The surface this binder covers on its target, a DUF982 domain-containing protein from the Rhizobium/Agrobacterium group, is built mainly from two helical stretches and the loop between them. The helices carry many nonpolar side chains, while the loop and the turn after it hold several acidic ones.

The target sequence is: MQRLGVMDWHRSEDFAPLMLVMSGKEEHRLVTSLREIAEALIVAWPTDDGEEYMAAVKICLDAIYGNIPAKAARAALIRAAEEAGIPVITVVH

The starting design is a 66-residue minibinder: PFRSIRYVKSFEELEEYSKEFHIWAKEEALREARENGLSEEEKQALISRSLSLAELVLKLYILLNQ

Computed backbone of the complex, before any changes:
Amino acid sequence: MQRLGVMDWHRSEDFAPLMLVMSGKEEHRLVTSLREIAEALIVAWPTDDGEEYMAAVKICLDAIYGNIPAKAARAALIRAAEEAGIPVITVVH
Amino acid sequence: PFRSIRYVKSFEELEEYSKEFHIWAKEEALREARENGLSEEEKQALISRSLSLAELVLKLYILLNQ
Repeated sequence: MQRLGVMDWHRSEDFAPLMLVMSGKEEHRLVTSLREIAEALIVAWPTDDGEEYMAAVKICLDAIYGNIPAKAARAALIRAAEEAGIPVITVVH
Repeated sequence: PFRSIRYVKSFEELEEYSKEFHIWAKEEALREARENGLSEEEKQALISRSLSLAELVLKLYILLNQ
């Protein structure tokens, strides 16, 4: 459990950044890692009743345990943000 | 709603709050079902969804505070 099967969810090396524009608090959240996806979903999210929101929480957990790639959780976060009306700015290099 | 859960307590008491958290989630689903006049089938689906999401949120909350 401890070291095996758990991603280092603080790492951003395989995660293209994205920016969530949290208009309710005039807050921009830069998301660069799986942990930051989880933080956005749990601490900052404005809703709790969306189908895409629930999917994003499930996918994020699976990614944290290493069952699916972190980029899948990133994609799910984008869909949940679109559902909630949160603008997403992707950082492309 | 899940927003109030996110801001409530330290993790030292999380195991004791897990039962209360799930009770709260069920009661919120029941309240919504009454307010929207949901059928019994719709009500049970809403309760199931609410409890499932509450469990997932708790798991993430625990991980975030480790």

Every structure here is computed, and every verdict on binding comes from a prediction about the interface, with nothing measured. The binder meets the target through its second helix and a loop near its N-terminus. Each design makes one substitution in the best design so far.

The first design is Lys59→Glu, which reverses a charge on the second helix, where the lysine rests against the target's Leu61. With this substitution, the binder is predicted to hold the target about as tightly as before. The glutamate keeps that contact and adds a hydrogen bond to the target's Tyr65, apparently for little net gain. Lys59 stays.

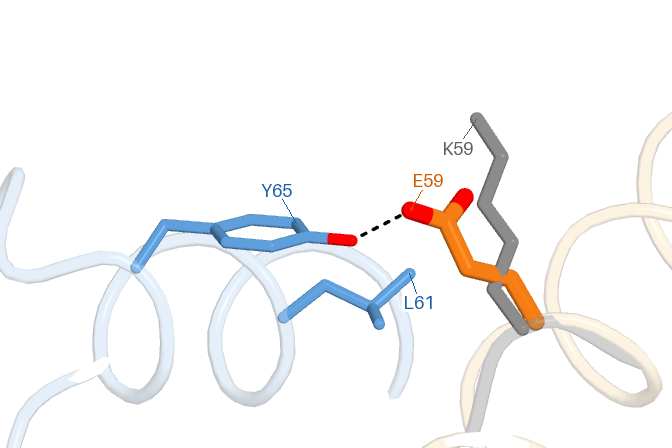
Lys59→Glu, with the old side chain in gray, the new one in orange and the target's Leu61 and Tyr65 in blue. In every panel, a dashed line is a polar contact in that particular model; the text counts only contacts that most of the models share.

Tyr61→Trp enlarges an aromatic residue on the same helix that lies against the target's Ile42. For the binder carrying it, the predicted association is strongly favored over the starting design. The tryptophan touches the same isoleucine, and among several changes nearby, the binder's Ile5 now reaches Ile42 too and its Val57 meets the target's own Val57. The broader ring may cover this nonpolar spot better and help its neighbors settle. Trp61 is carried forward.

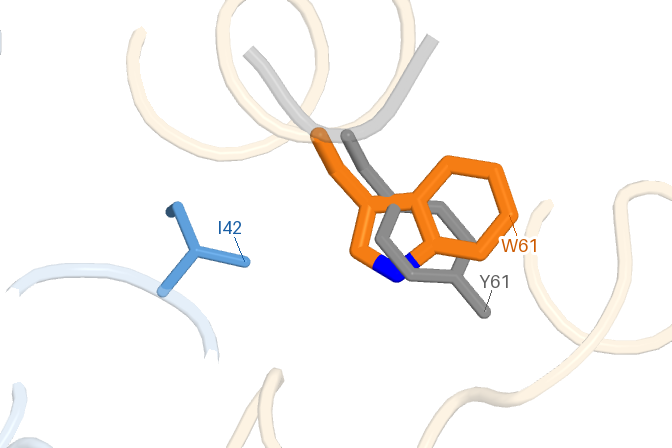
Tyr61→Trp beside the target's Ile42.

Near the end of the helix, Leu63→Ile reshapes a side chain that touches the target's Met7 and Ile64. The substitution leaves predicted affinity about where it was. Isoleucine leans on the target's Trp9 instead, perhaps trading one nonpolar fit for a comparable one. Leu63 is retained.

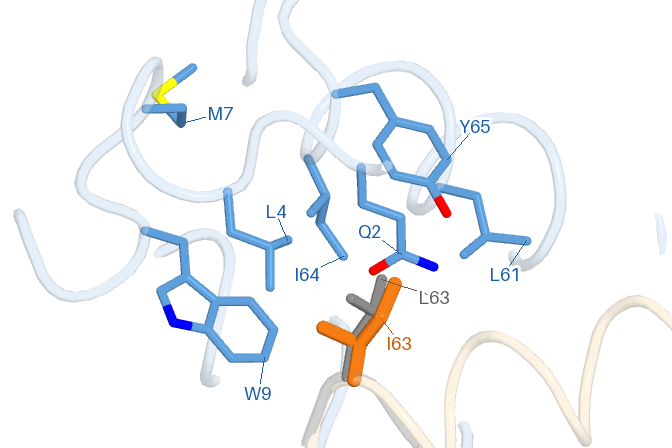
Leu63→Ile among target residues including Met7, Trp9, Ile64 and Tyr65.

In the binder's loop, Arg6→Phe replaces an arginine that lies on the target's Val43 and hydrogen bonds to the backbone of its Trp45. Carrying this change, the binder is impaired in modelled binding relative to the best design so far. Phenylalanine finds no lasting contact, and the binder's Ile5 leaves the target's Ile42. The likely problem is that the ring cannot donate the hydrogen bond.

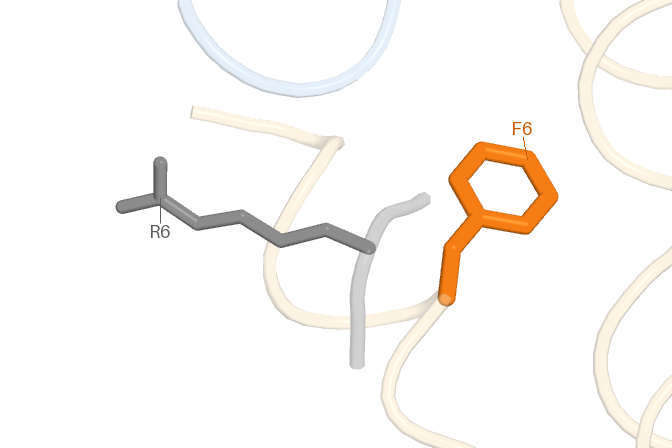
Arg6→Phe, with the old binder laid onto the new pose and no target residue near enough to draw.

Next door, Ile5→Phe alters a residue that touches the target's Ile42 and makes a backbone hydrogen bond to its Asp48. This variant is predicted to bind far less strongly than the best design so far. The phenylalanine has no steady partner, and the binder's Arg6 loses its bond to the target backbone. The larger ring probably keeps the loop from seating.

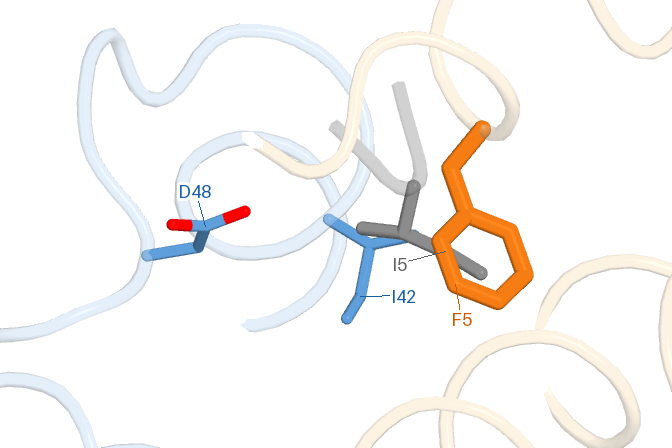
Ile5→Phe with the target's Ile42 and Asp48.

Arg49→Thr shortens a residue on the second helix that only grazes the target's Asp49, Glu51 and Met54. If the binder takes this substitution, its complex is expected to form much less readily. No reliable placement on the target emerges, so there are no new contacts to interpret. Threonine is short, branched close to the backbone and less suited to helices, any of which might matter.

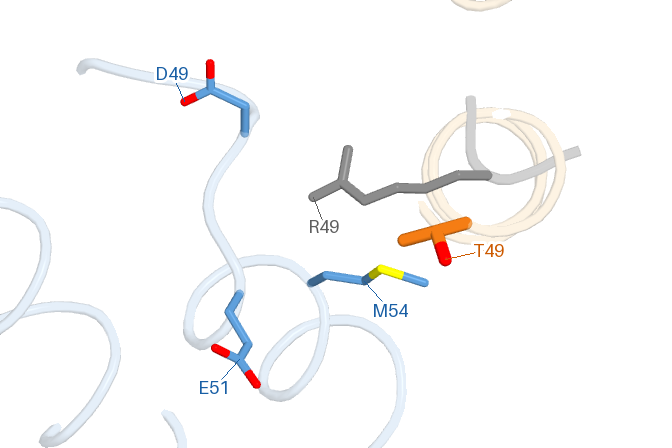
Arg49→Thr with the target's Asp49, Glu51 and Met54.

At the binder's C-terminus, Gln66→Thr changes a residue that just brushes the target's Val6. With threonine there, the modelled binder appears to bind about as tightly. The new side chain skims the target's Arg3, and the binder's Leu63 picks up the target's Trp9. This tip seems too loosely engaged to matter much, and Gln66 stays.

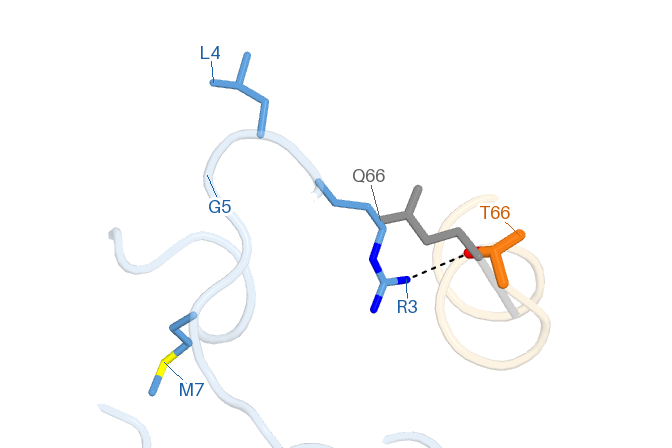
Gln66→Thr near the target's Arg3, Leu4, Gly5 and Met7.

Arg6→Leu puts an aliphatic side chain in place of the loop arginine that contacts the target's Val43 and Trp45 backbone. For this binder, the computed association is disfavored relative to the best design so far. The binder shifts on the target, and leucine makes only glancing contact with the target's Ile42. Like phenylalanine, it has no side-chain donor, which plausibly loosens the loop.

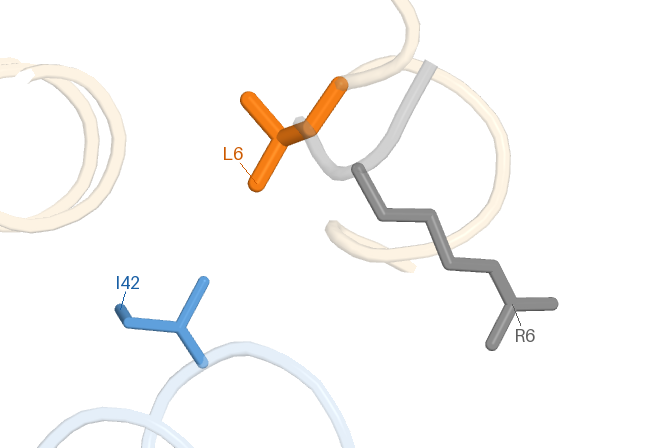
Arg6→Leu near the target's Ile42, with the old binder laid onto the new pose.

Asn65→Phe sits at the end of the second helix, where the asparagine has no regular contact with the target. The substitution compromises predicted affinity. Phenylalanine finds no partner either, and although the binder's Leu63 gains the target's Tyr65, its Ile5, Arg6 and Leu60 each give up an interaction. The effect looks indirect, and the contacts do not reveal its cause.

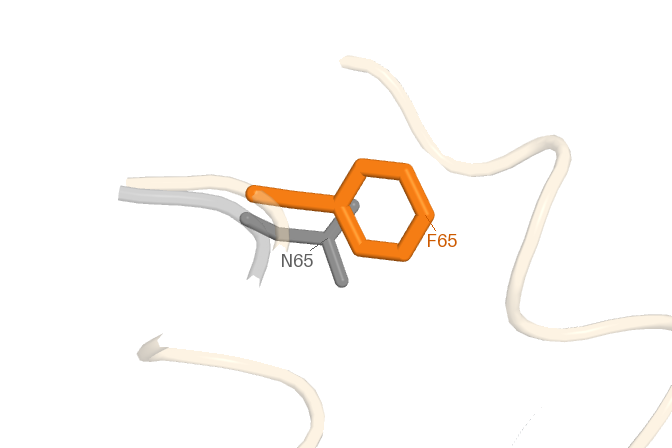
Asn65→Phe, with no target residue close enough to show.

Leu53→Arg brings a positive charge to a helix position that rests on the target's Met54. Carrying it, the binder is improved in predicted binding over the best design so far. Arginine keeps the methionine contact and forms a salt bridge with the target's Glu51. It probably suits this boundary because its hydrocarbon stem can stand in for leucine while its tip reaches the acid. Arg53 joins Trp61 in the designs that follow.

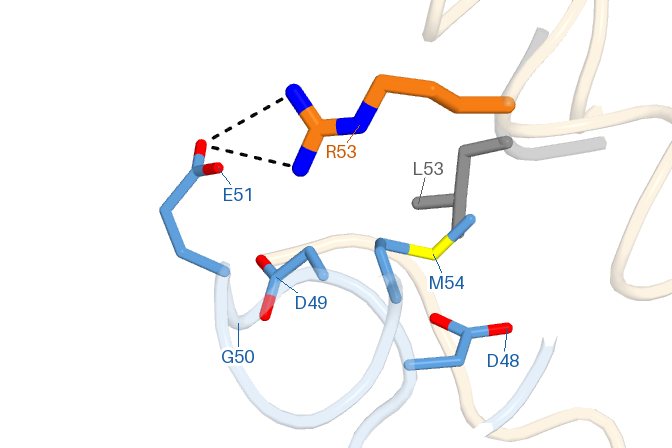
Leu53→Arg with the target's Asp48, Asp49, Gly50, Glu51 and Met54.

Back in the binder's loop, Ser4→Tyr replaces a small residue that hydrogen bonds to the backbone of the target's Trp45. In the prediction, this variant binds far less strongly than the best design so far. Tyrosine lies against the target's Thr47 and gives up the serine's bond, while the binder's Arg6 gains one to the backbone of the target's Pro46. A hydroxyl on so long a side chain presumably cannot reach the same spot.

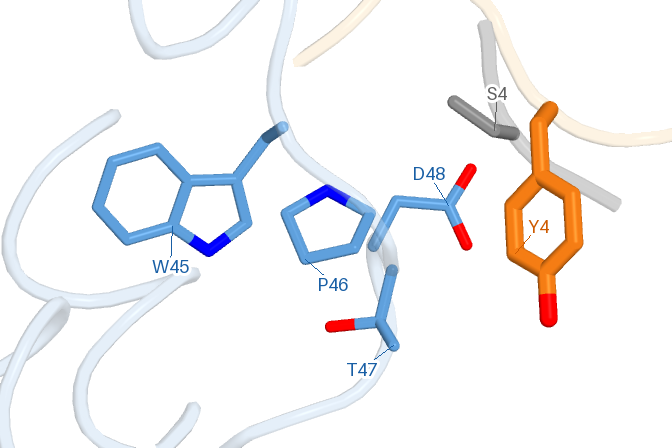
Ser4→Tyr alongside the target's Trp45, Pro46, Thr47 and Asp48.

The binder's Val57→Lys lengthens and charges a helix residue that currently touches the target's Met54. If the binder undergoes this change, its complex is predicted to form more readily. Lysine lies along the target's Tyr53 and Met54 and engages its Asp48 through both a salt bridge and a hydrogen bond to the backbone. A flexible chain crossing nonpolar surface to reach an acid is again the likely benefit. Lys57 is kept, along with Arg53 and Trp61.

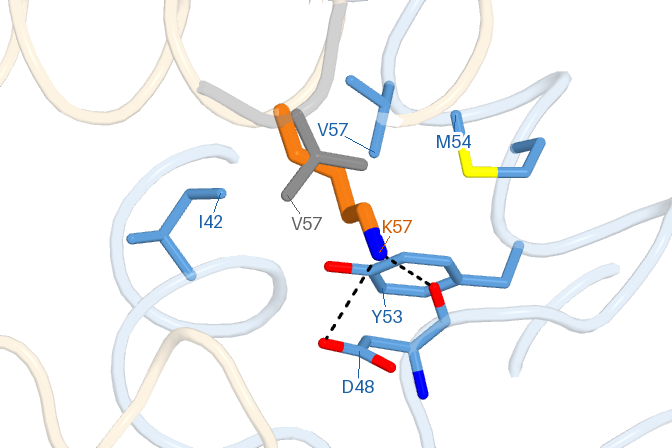
The binder's Val57→Lys with the target's Ile42, Asp48, Tyr53, Met54 and Val57.

Arg49→Glu reverses the charge of a residue that by now forms a salt bridge with the target's Glu51. With glutamate there, the binder appears in the prediction to bind about as tightly. The new residue has no steady target contact, and the binder's Arg53 also loses its bridge to Glu51. These bridges therefore seem dispensable in this setting, a caution against reading too much into one charge pair. Arg49 stays.

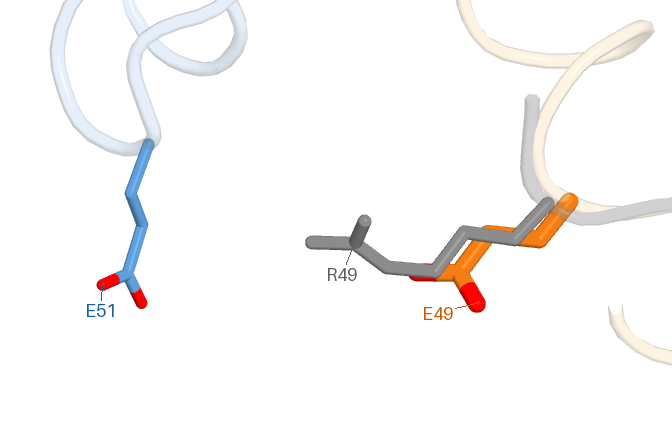
Arg49→Glu and the target's Glu51.

Arg49→Leu swaps the same partner of the target's Glu51 for a nonpolar residue. For the binder carrying it, the modelled association is strongly disfavored relative to the best design so far. Leucine does not engage the target, and the binder's Arg53 loses its hydrogen bond to the backbone of the target's Asp49. Since glutamate is tolerated, the missing salt bridge is not a sufficient explanation. Together with threonine, this suggests a preference for a long, charged side chain of either sign.

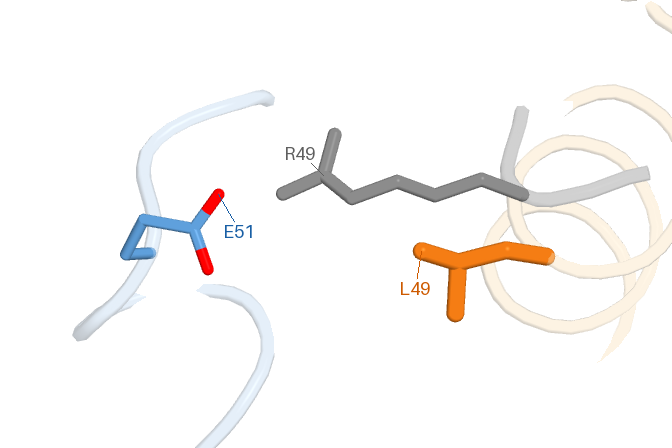
Arg49→Leu and the target's Glu51.

Leu63→Tyr places an aromatic ring where leucine now nestles against the target's Met7, Ile64 and Tyr65. The substitution sharply reduces predicted affinity. Tyrosine keeps Ile64 but otherwise meets the target's Arg35 and Ala38, and the binder's Ile5 and Arg6 lose their hydrogen bonds to the target's loop. Unlike isoleucine, the ring may be too large to fit without disturbing the rest of the interface.

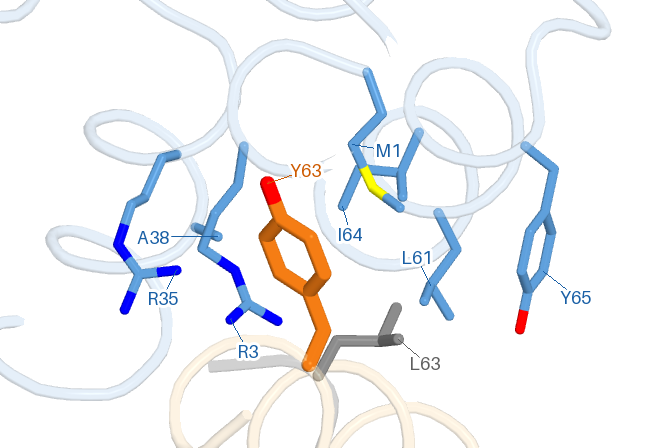
Leu63→Tyr among target residues including Arg35, Ala38, Ile64 and Tyr65.

Leu64→Ala trims a helix residue surrounded by the target's Trp9, Arg35, Ala38, Glu39 and Ile42. Carrying alanine, the binder is greatly impaired in computed binding. The position keeps its backbone hydrogen bond to Arg35, but the side-chain packing disappears, as do the hydrogen bonds from the binder's Ile5 and Arg6. A methyl group is probably too small to fill this pocket.

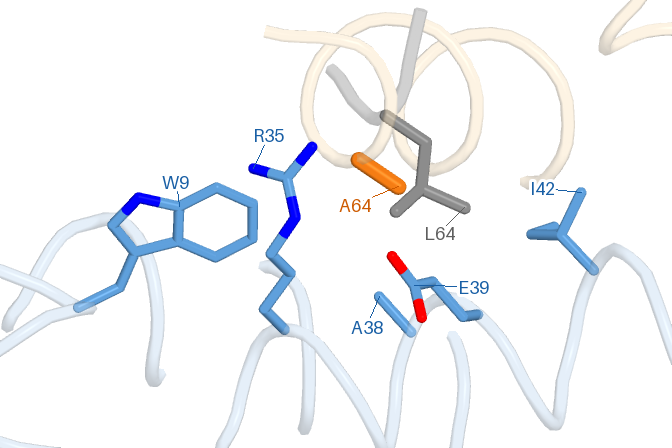
Leu64→Ala with the target's Trp9, Arg35, Ala38, Glu39 and Ile42.

Leu64→Asp puts an acid in place of the leucine in that pocket, between the target's Trp9 and Ile42. This variant is expected to bind much less strongly than the best design so far. Its position on the target is too uncertain for contacts to be read. Burying a short, charged group among nonpolar residues, close to the target's Glu39, is likely to be costly.

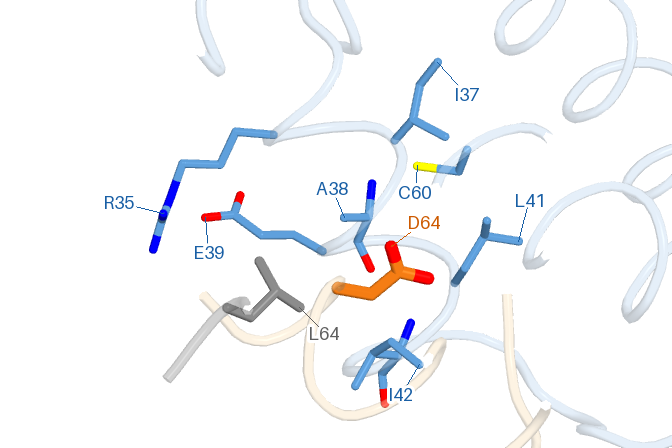
Leu64→Asp laid onto the earlier design's pose, with target residues including Arg35, Ala38, Glu39 and Ile42.

Arg6→Lys exchanges one basic residue for another where arginine touches the target's Val43 and Pro46 and bonds to the backbone of its Trp45 and Pro46. If the binder makes this exchange, its complex is predicted to form about as readily. Lysine preserves the Val43 contact and the Trp45 bond, both of which phenylalanine and leucine lose. A long, positive hydrogen bond donor seems to be enough, and Arg6 remains.

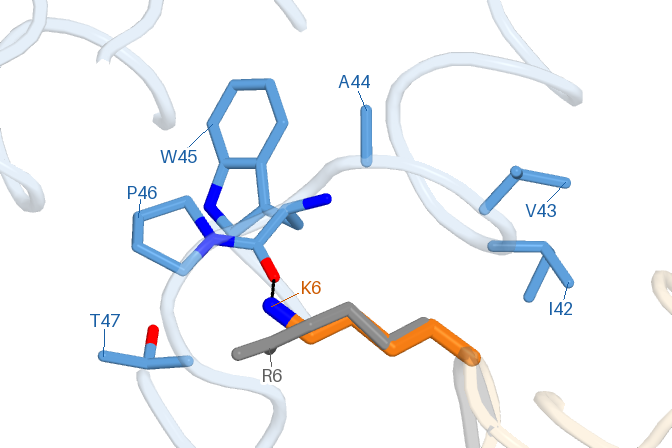
Arg6→Lys beside target residues including Val43, Trp45 and Pro46.

Lys57→Phe replaces the lysine that runs past the target's Tyr53 and Met54 to pair with its Asp48. With phenylalanine, the modelled binder appears to bind far less tightly. The ring still touches Asp48 and Tyr53 but makes neither polar bond, and the binder's Ile5, Arg49 and Arg53 also lose polar links to the target. A bulky ring that crowds the aspartate without balancing its charge is a plausible cause.

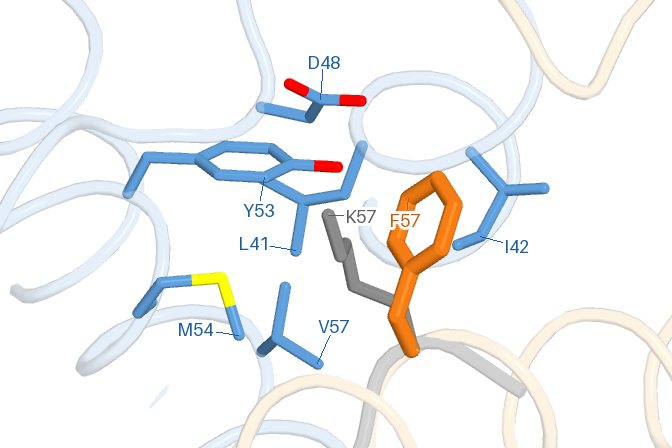
Lys57→Phe with target residues including Asp48, Tyr53 and Met54.

The best design overall carries Leu53→Arg/Val57→Lys/Tyr61→Trp. It is predicted to bind far better than the starting design, and its interface is modelled with confidence.

Its sequence is: PFRSIRYVKSFEELEEYSKEFHIWAKEEALREARENGLSEEEKQALISRSLSRAELKLKLWILLNQ

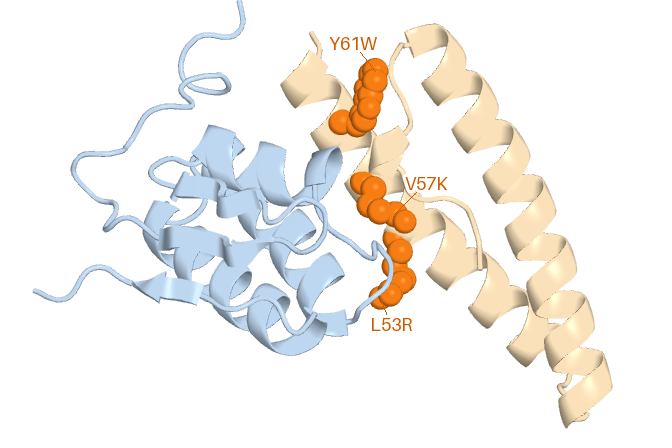
The whole final complex, with the target in pale blue, the binder in pale orange and the side chains that differ from the start as orange spheres.

Against this target's helices, the predictions favor nonpolar side chains of well-matched size. That means tryptophan at binder position 61 over the target's Ile42, leucine at 64 in the pocket beside the target's Trp9, and leucine or isoleucine at 63. The binder's Leu56 and Leu60 complete this face, though neither is varied here. Toward the target's acidic loop, the predictions favor long basic residues, with arginine at binder position 53 and lysine at 57 lying on the target's Met54 and reaching its Glu51 and Asp48, respectively. Position 49 accepts arginine or glutamate.

In the binder's own loop, the favored arrangement is Ser4, Ile5 and either arginine or lysine at 6, which keeps hydrogen bonds to the target's loop in place. Positions 59 and 66 each tolerate the polar alternative tried. The predictions argue against aromatic rings at binder positions 4, 5, 6, 57, 63 and 65, leucine at 6 or 49, threonine at 49, and a small or acidic residue at 64.